# Antibody loop substitutions against a Microbacterium rhodanese domain

The site on this rhodanese domain-containing protein from an unclassified Microbacterium mixes charged side chains with small residues and accessible backbone. An antibody Fv had to complement its shape while compensating polar groups for the water they lost. All structures and effects below were computed, with no input from binding measurements.

Target: MSDTATVPVVSIEDVEGFIADGSRTIVDVNSAERYAEGHVPGALHVDKTNLEAELPADRSAGLVFYCGGPTCQAAPNAARVAASIGYENVAVLSAGISGWTESGKPVETA

Starting Fv: VH: EVQLQQSGAELVRPGASVKLSCTASGFDFLKSQMHWVKQRPEQGLEWIGRIIPRTRTVRYAPKFQDKATITADTSSNTAYLQLSSLTSEDTAVYYCTRRHYNEKEYTTYWGQGTTLTVSS VL: DIQMTQTTSSLSASLGDRVTISCRASQDIEGEVNWYQQKPDGTVKLLIYYAFKLASGVPSRFSGSGSGTDYSLTISNLEQEDIATYFCQQSYSWKETFGGGTKVEIK

A model of the two together, with the target as the first chain:
Amino acid sequence: MSDTATVPVVSIEDVEGFIADGSRTIVDVNSAERYAEGHVPGALHVDKTNLEAELPADRSAGLVFYCGGPTCQAAPNAARVAASIGYENVAVLSAGISGWTESGKPVETA
Amino acid sequence: EVQLQQSGAELVRPGASVKLSCTASGFDFLKSQMHWVKQRPEQGLEWIGRIIPRTRTVRYAPKFQDKATITADTSSNTAYLQLSSLTSEDTAVYYCTRRHYNEKEYTTYWGQGTTLTVSS
Amino acid sequence: DIQMTQTTSSLSASLGDRVTISCRASQDIEGEVNWYQQKPDGTVKLLIYYAFKLASGVPSRFSGSGSGTDYSLTISNLEQEDIATYFCQQSYSWKETFGGGTKVEIK
């Protein structure tokens, strides 16, 4: 049985739309240092080891997790954990902050 | 066809300044990042910095913070590298590169390089 | 700053050989490493990105591997056109850094 194929992946264009309409919470699970160096505009920094305490309390909120880039597993893992503790609508930006930046998109800094 | 055409070789004296150019064609200059890289045989490749032409925001490697000025002219699709207070350590080949990621592939394009010789 | 070390500055191999070039980062870079080929005439081409992804138009004899701090580029069947210098580069930090390069020559 495949348990890793159920986490939806969203594109950079999708996330731009979510920022514009506020329909999803963008969650950065990179280190605090990497987050401060540049993150997706409006992204919430969440310690990947403390998801339940730091994620928005509303379990029906749409969440998009990201980390460094396509090879980083922290975001897919965080999405699976969030789903397992009752978050109904999780997805991953597999491009990560590296892909976001390399596609020419703006970032916020600390 | 993507092309990065760099300005010709320069021979300059210590203490002078020089401005190198990199003219882009075949892609959307405003949707890219333009990077500059220095190459000396013994020192290898060193990242100087990059500019995002759309916003003209620049980041520099700490070593080049007081040496280099990176600018862009969006009307001519040209990135520039200005080096000041030249010394023999600035003798190198300078490359401009364009980086692009579209979630399907990552591409880089490199200019042909510009040789700078600082002669005492 | 993140240092990238290629301890082998040059190597010689025969046509058809399997060649492996190593690169070590001074910290975990989570697979955010690129590999470049610089031909003798100075032209530079991306071979591998994100440690293992083959760039468009690059022959399948090139592959990348590694994780954490240790990364490798492999040429499975060395050809004459593969005479070049190979550089690793990390993009984990926006302050990018390159390895010192490994020159590949034919015996």

Residues are numbered sequentially along each chain, without an antibody numbering scheme. Each trial modified the baseline, the best design so far.

## Heavy-chain periphery and light-chain loops

Trial 1 assessed heavy-chain V58→T, whose predicted binding matched that of the starting design. Neither side chain held a steady contact with the target, and the baseline was kept.

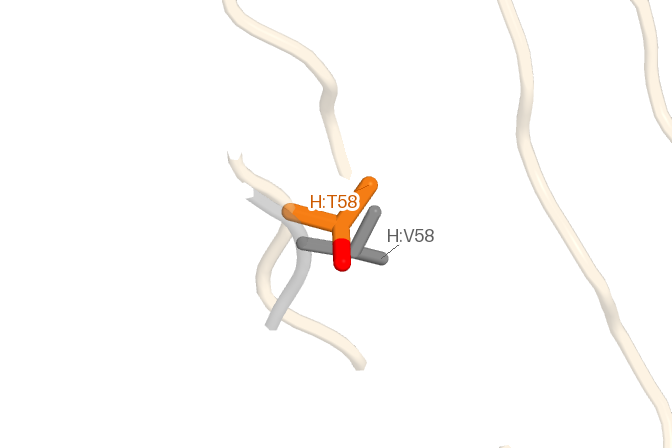
Heavy-chain V58→T, with no target residue near enough to draw; close-ups show old side chains in gray, new ones in orange and target residues in blue. Throughout, dashed lines are the polar contacts of just the one model drawn; the discussion ignores those that don't recur across predictions.

For trial 2, heavy-chain L30→R/light-chain K53→F, the predicted verdict was an improved binder, which became the baseline. Neither new residue engaged the target steadily, and K53 had only grazed target P70. Elsewhere, heavy-chain R99 gained a salt bridge to target E102, and light-chain Y50 gained hydrogen bonds to target S98 and the G99 backbone. The benefit may have been indirect and could not be assigned to either substitution.

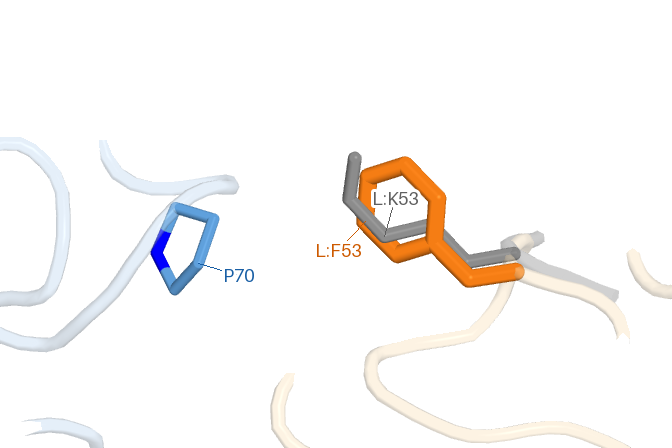
Light-chain K53→F beside target P70.

In trial 3, light-chain W94→F was computed to be binding-neutral and was not retained. Both rings packed against target E37, and a new hydrogen bond from light-chain S93 to E37 brought no evident advantage.

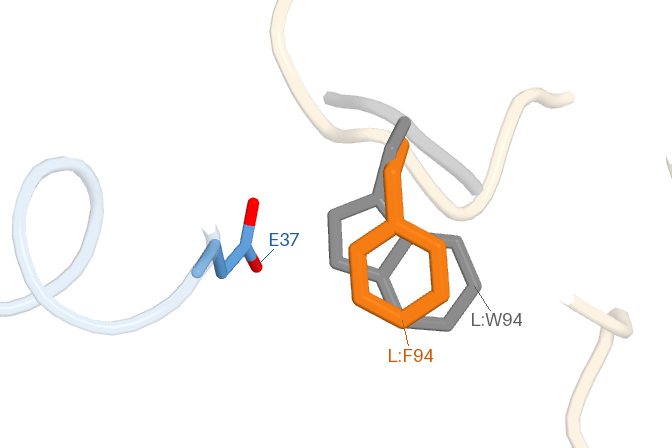
Light-chain W94→F beside target E37.

Trial 4 examined heavy-chain R50→Y/light-chain Y50→D, whose predicted binding was far weaker than the baseline's. Heavy-chain R50 had lacked steady contacts, whereas light-chain Y50 had packed against target P70 and S98 and hydrogen-bonded to S98 and G99. The rejected variant could not be placed reliably. Both substitutions made the binder more negative, plausibly a liability at this glutamate-rich site, but their effects were inseparable.

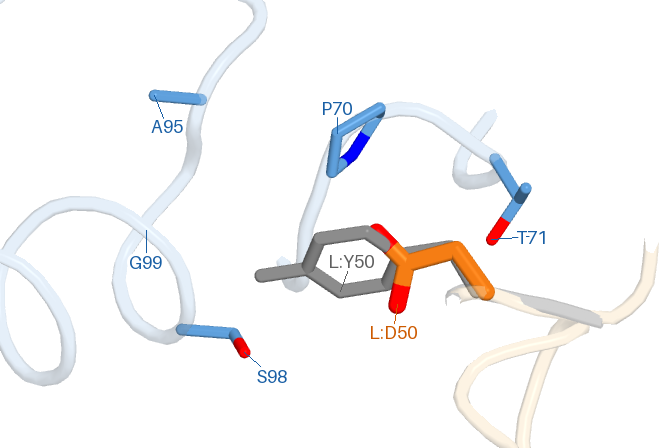
Light-chain Y50→D, laid onto the earlier pose, with target P70, T71, A95, S98 and G99.

For trial 5, light-chain W94→M, the prediction was an improved binder, and it was carried forward. Tryptophan had packed only against target E37; methionine also reached G38, I97 and V107, and its backbone hydrogen-bonded to E37. The flexible side chain probably fitted a hydrophobic patch that the rigid rings had missed. Light-chain S93 also bonded to E37, while light-chain E30 and F52 lost contact with target T71.

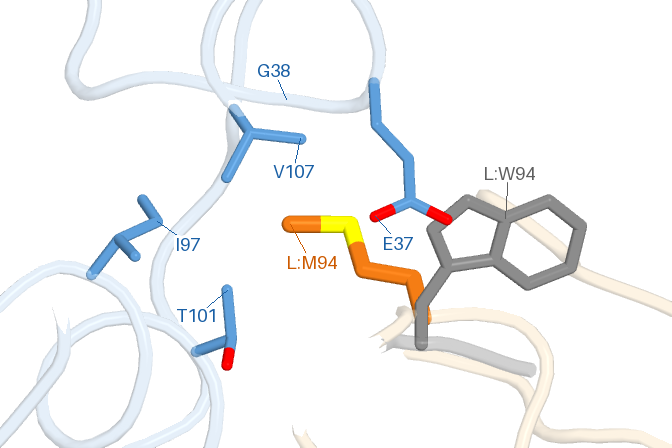
Light-chain W94→M with target E37, G38, I97, T101 and V107.

## The first heavy-chain loop

In trial 6, heavy-chain Q33→S favored binding in the model and entered the baseline. Glutamine had hydrogen-bonded to the target T101 backbone; serine bonded to target E102, which lost its bond to heavy-chain Y106. Heavy-chain R54 gained a salt bridge to target E16 and packing against P106, despite nearing the like-charged K105. The shorter side chain may have let the heavy chain settle closer.

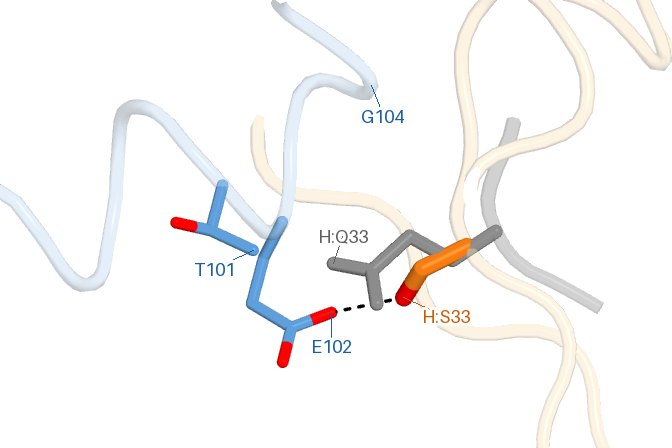
Heavy-chain Q33→S with target T101, E102 and G104.

Trial 7 assessed heavy-chain R30→Q, whose expected binding was on par with the baseline's. Both residues merely brushed target G104, suggesting that the charge mattered little here. Arginine stayed.

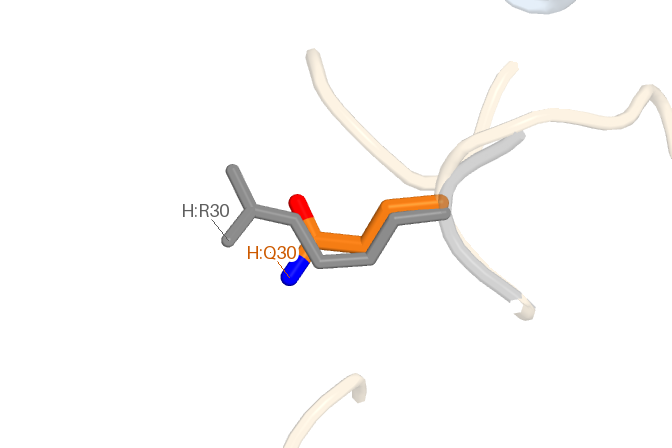
Heavy-chain R30→Q, with no target residue within drawing range.

For trial 8, heavy-chain F29→I/K31→E, the computed verdict was an equivalent binder, and the baseline stood. Position 29 had no steady target contact, and position 31 only skirted target E102, S103 and G104 with either charge. Light-chain F53 lost the packing it had by then acquired against target T71, without evident cost.

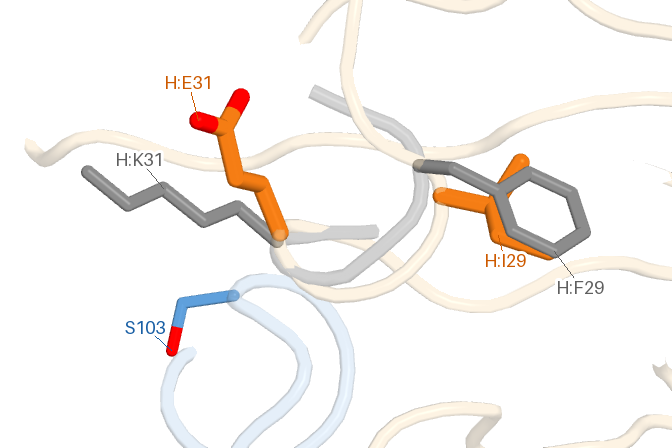
Heavy-chain F29→I/K31→E with target S103.

## Aromatic positions around the site

In trial 9, light-chain Y92→W was predicted to disfavor binding and was discarded. Both residues packed against target R34 and hydrogen-bonded to it through their backbone, and light-chain E30 gained a salt bridge to R34. These contacts did not explain the decline.

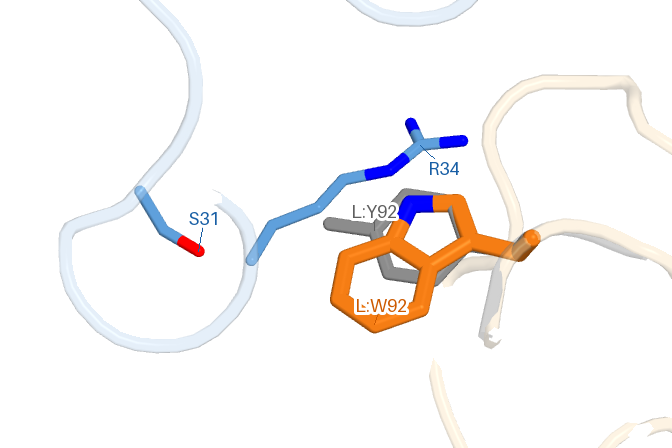
Light-chain Y92→W with target S31 and R34.

Trial 10 examined heavy-chain H100→Y, whose modelled binding was level with the baseline's. Either ring made only marginal contact with target E102, and neighboring heavy-chain Y101 lost a backbone hydrogen bond to that residue. Histidine was kept.

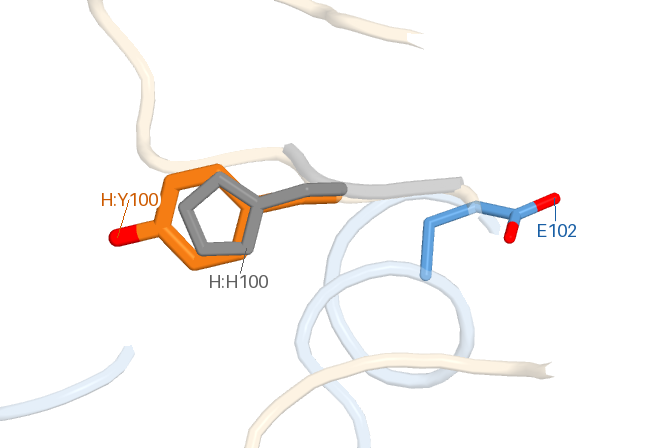
Heavy-chain H100→Y beside target E102.

For trial 11, light-chain Y50→N/F53→M, the predicted verdict was an improved binder, the new baseline. N50 gave up tyrosine's contacts with target P70 and S98 and packed against T71, as did M53, like the phenylalanine before it. Heavy-chain K31 gained a salt bridge to target E13. Heavy-chain S33 exchanged its bond to the target E102 side chain for bonds to the T101 and E102 backbone, while heavy-chain Y101 lost contacts with target G99 and E102. Removing two rings may have reseated the Fv, though neither substitution was tested alone.

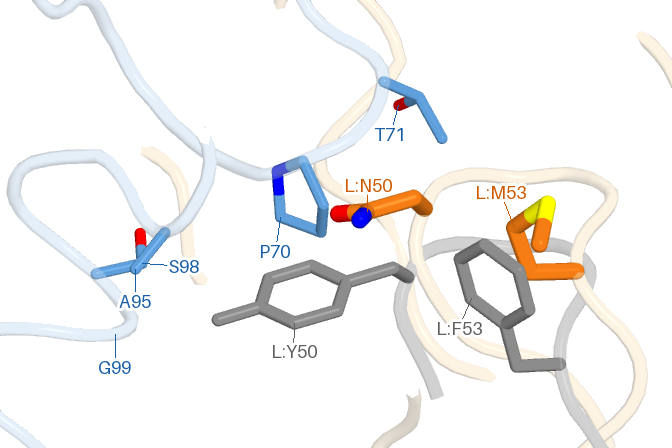
Light-chain Y50→N/F53→M with target P70, T71, A95, S98 and G99.

## The third loops and their neighbors

In trial 12, heavy-chain Y101→K/light-chain S93→K strongly disfavored predicted binding and was dropped. Y101 had packed against target P70 and A95; lysine kept P70, lost A95 and reached S98, G99 and E102, hydrogen-bonding to S98. K93 replaced serine's hydrogen bond to target E37 with packing and a salt bridge to target E33. Heavy-chain K31, S33 and R54 lost contacts with target E13, T101 and P106, respectively. The new interactions apparently could not offset these losses or the cost of desolvating lysine.

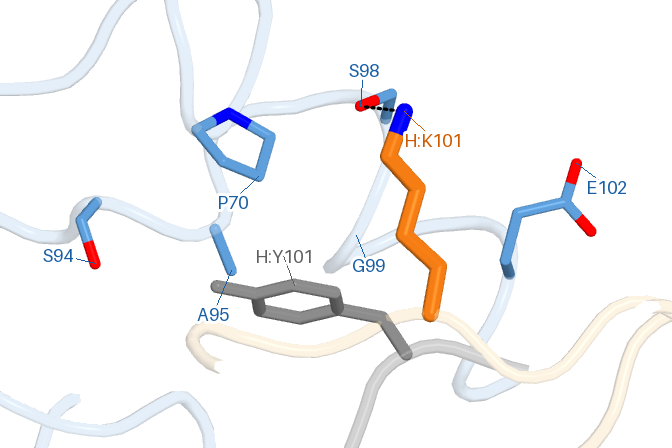
Heavy-chain Y101→K with target P70, S94, A95, S98, G99 and E102.

Trial 13 assessed heavy-chain T55→S/light-chain M94→F, whose computed binding was much weaker, leaving the baseline unchanged. Serine lacked threonine's methyl group and its packing against target P106. Phenylalanine retained target E37 but lost G38, I97 and V107. The heavy-chain K31 salt bridge and the S33 bonds to the target backbone also disappeared.

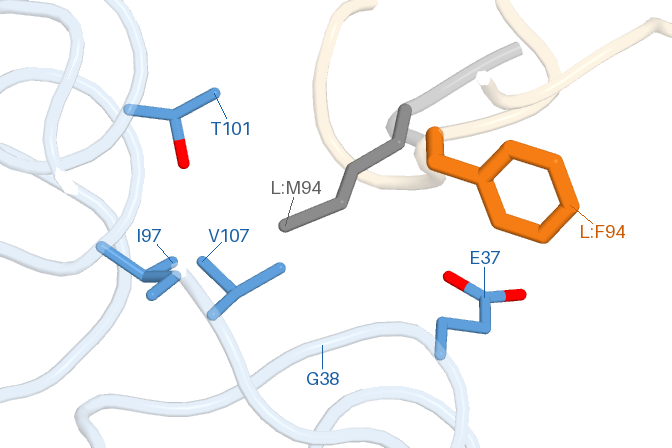
Light-chain M94→F with target E37, G38, I97, T101 and V107.

For trial 14, heavy-chain R30→T/light-chain M94→F, the prediction was a severely impaired binder, which was set aside. Position 30 still only brushed target G104, while the losses at light-chain 94 and heavy-chain K31 and S33 recurred. Since position 30 had tolerated glutamine, the shared M94→F was the likelier cause, although it was never isolated.

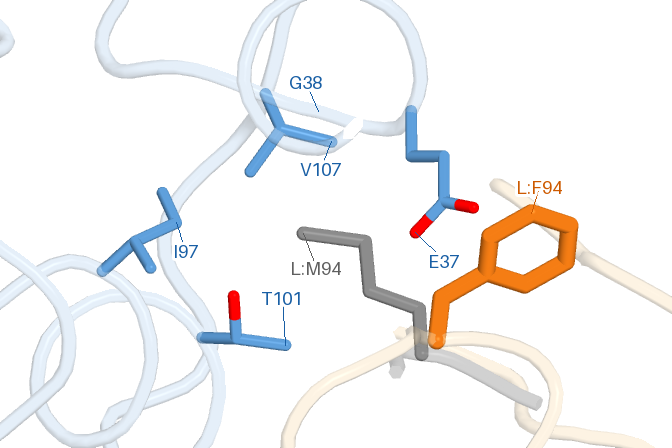
Light-chain M94→F among target E37, G38, I97, T101 and V107.

In trial 15, heavy-chain R99→Q/light-chain F52→H was modelled as highly unfavorable to binding and was not adopted. Glutamine still packed against target E102 but could not form arginine's salt bridge, and histidine lost phenylalanine's packing against target T71. The same heavy-chain K31 and S33 bonds were lost again. Leaving E102 without its counter-charge was a plausible cause, but either substitution could have contributed.

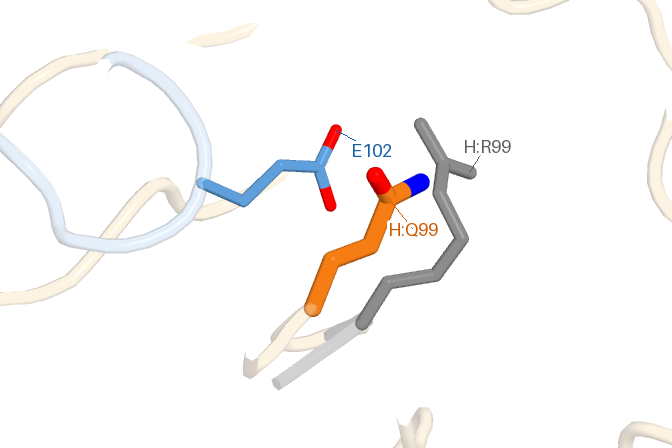
Heavy-chain R99→Q beside target E102.

## The complete interface

The best design came from trial 11 and was predicted to bind far better than the start, with a confidently modelled interface. It carried heavy-chain L30→R/Q33→S and light-chain Y50→N/K53→M/W94→M.

Final Fv: VH: EVQLQQSGAELVRPGASVKLSCTASGFDFRKSSMHWVKQRPEQGLEWIGRIIPRTRTVRYAPKFQDKATITADTSSNTAYLQLSSLTSEDTAVYYCTRRHYNEKEYTTYWGQGTTLTVSS VL: DIQMTQTTSSLSASLGDRVTISCRASQDIEGEVNWYQQKPDGTVKLLIYNAFMLASGVPSRFSGSGSGTDYSLTISNLEQEDIATYFCQQSYSMKETFGGGTKVEIK

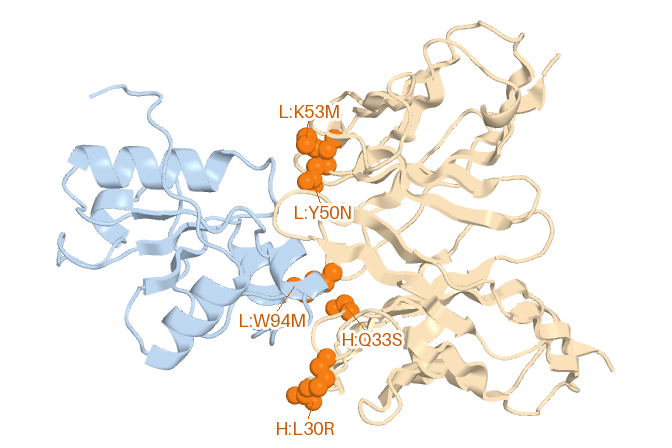
The final complex, with the target pale blue, the binder pale orange and side chains that differ from the start as orange spheres.

The predictions most directly favored flexible, hydrophobic methionine at light-chain 94, against target G38, I97 and V107, and small, polar serine at heavy-chain 33, beside target T101 and E102. They also favored the pairing of light-chain N50 and M53 against target T71.

The favored pose matched charges: heavy-chain R99, K31 and R54 met target E102, E13 and E16, and light-chain E32 met target R34. Heavy-chain Y101 supplied a ring against target P70 and A95, and light-chain S93 a hydrogen bond to target E37. Heavy-chain positions 58, 30 and 100 offered little leverage in single substitutions.

The predictions argued against tryptophan at light-chain 92 and aromatic rings at light-chain 94. From paired substitutions only, they also cautioned against neutralizing heavy-chain R99, placing aspartate at light-chain 50, or introducing lysines at heavy-chain 101 and light-chain 93.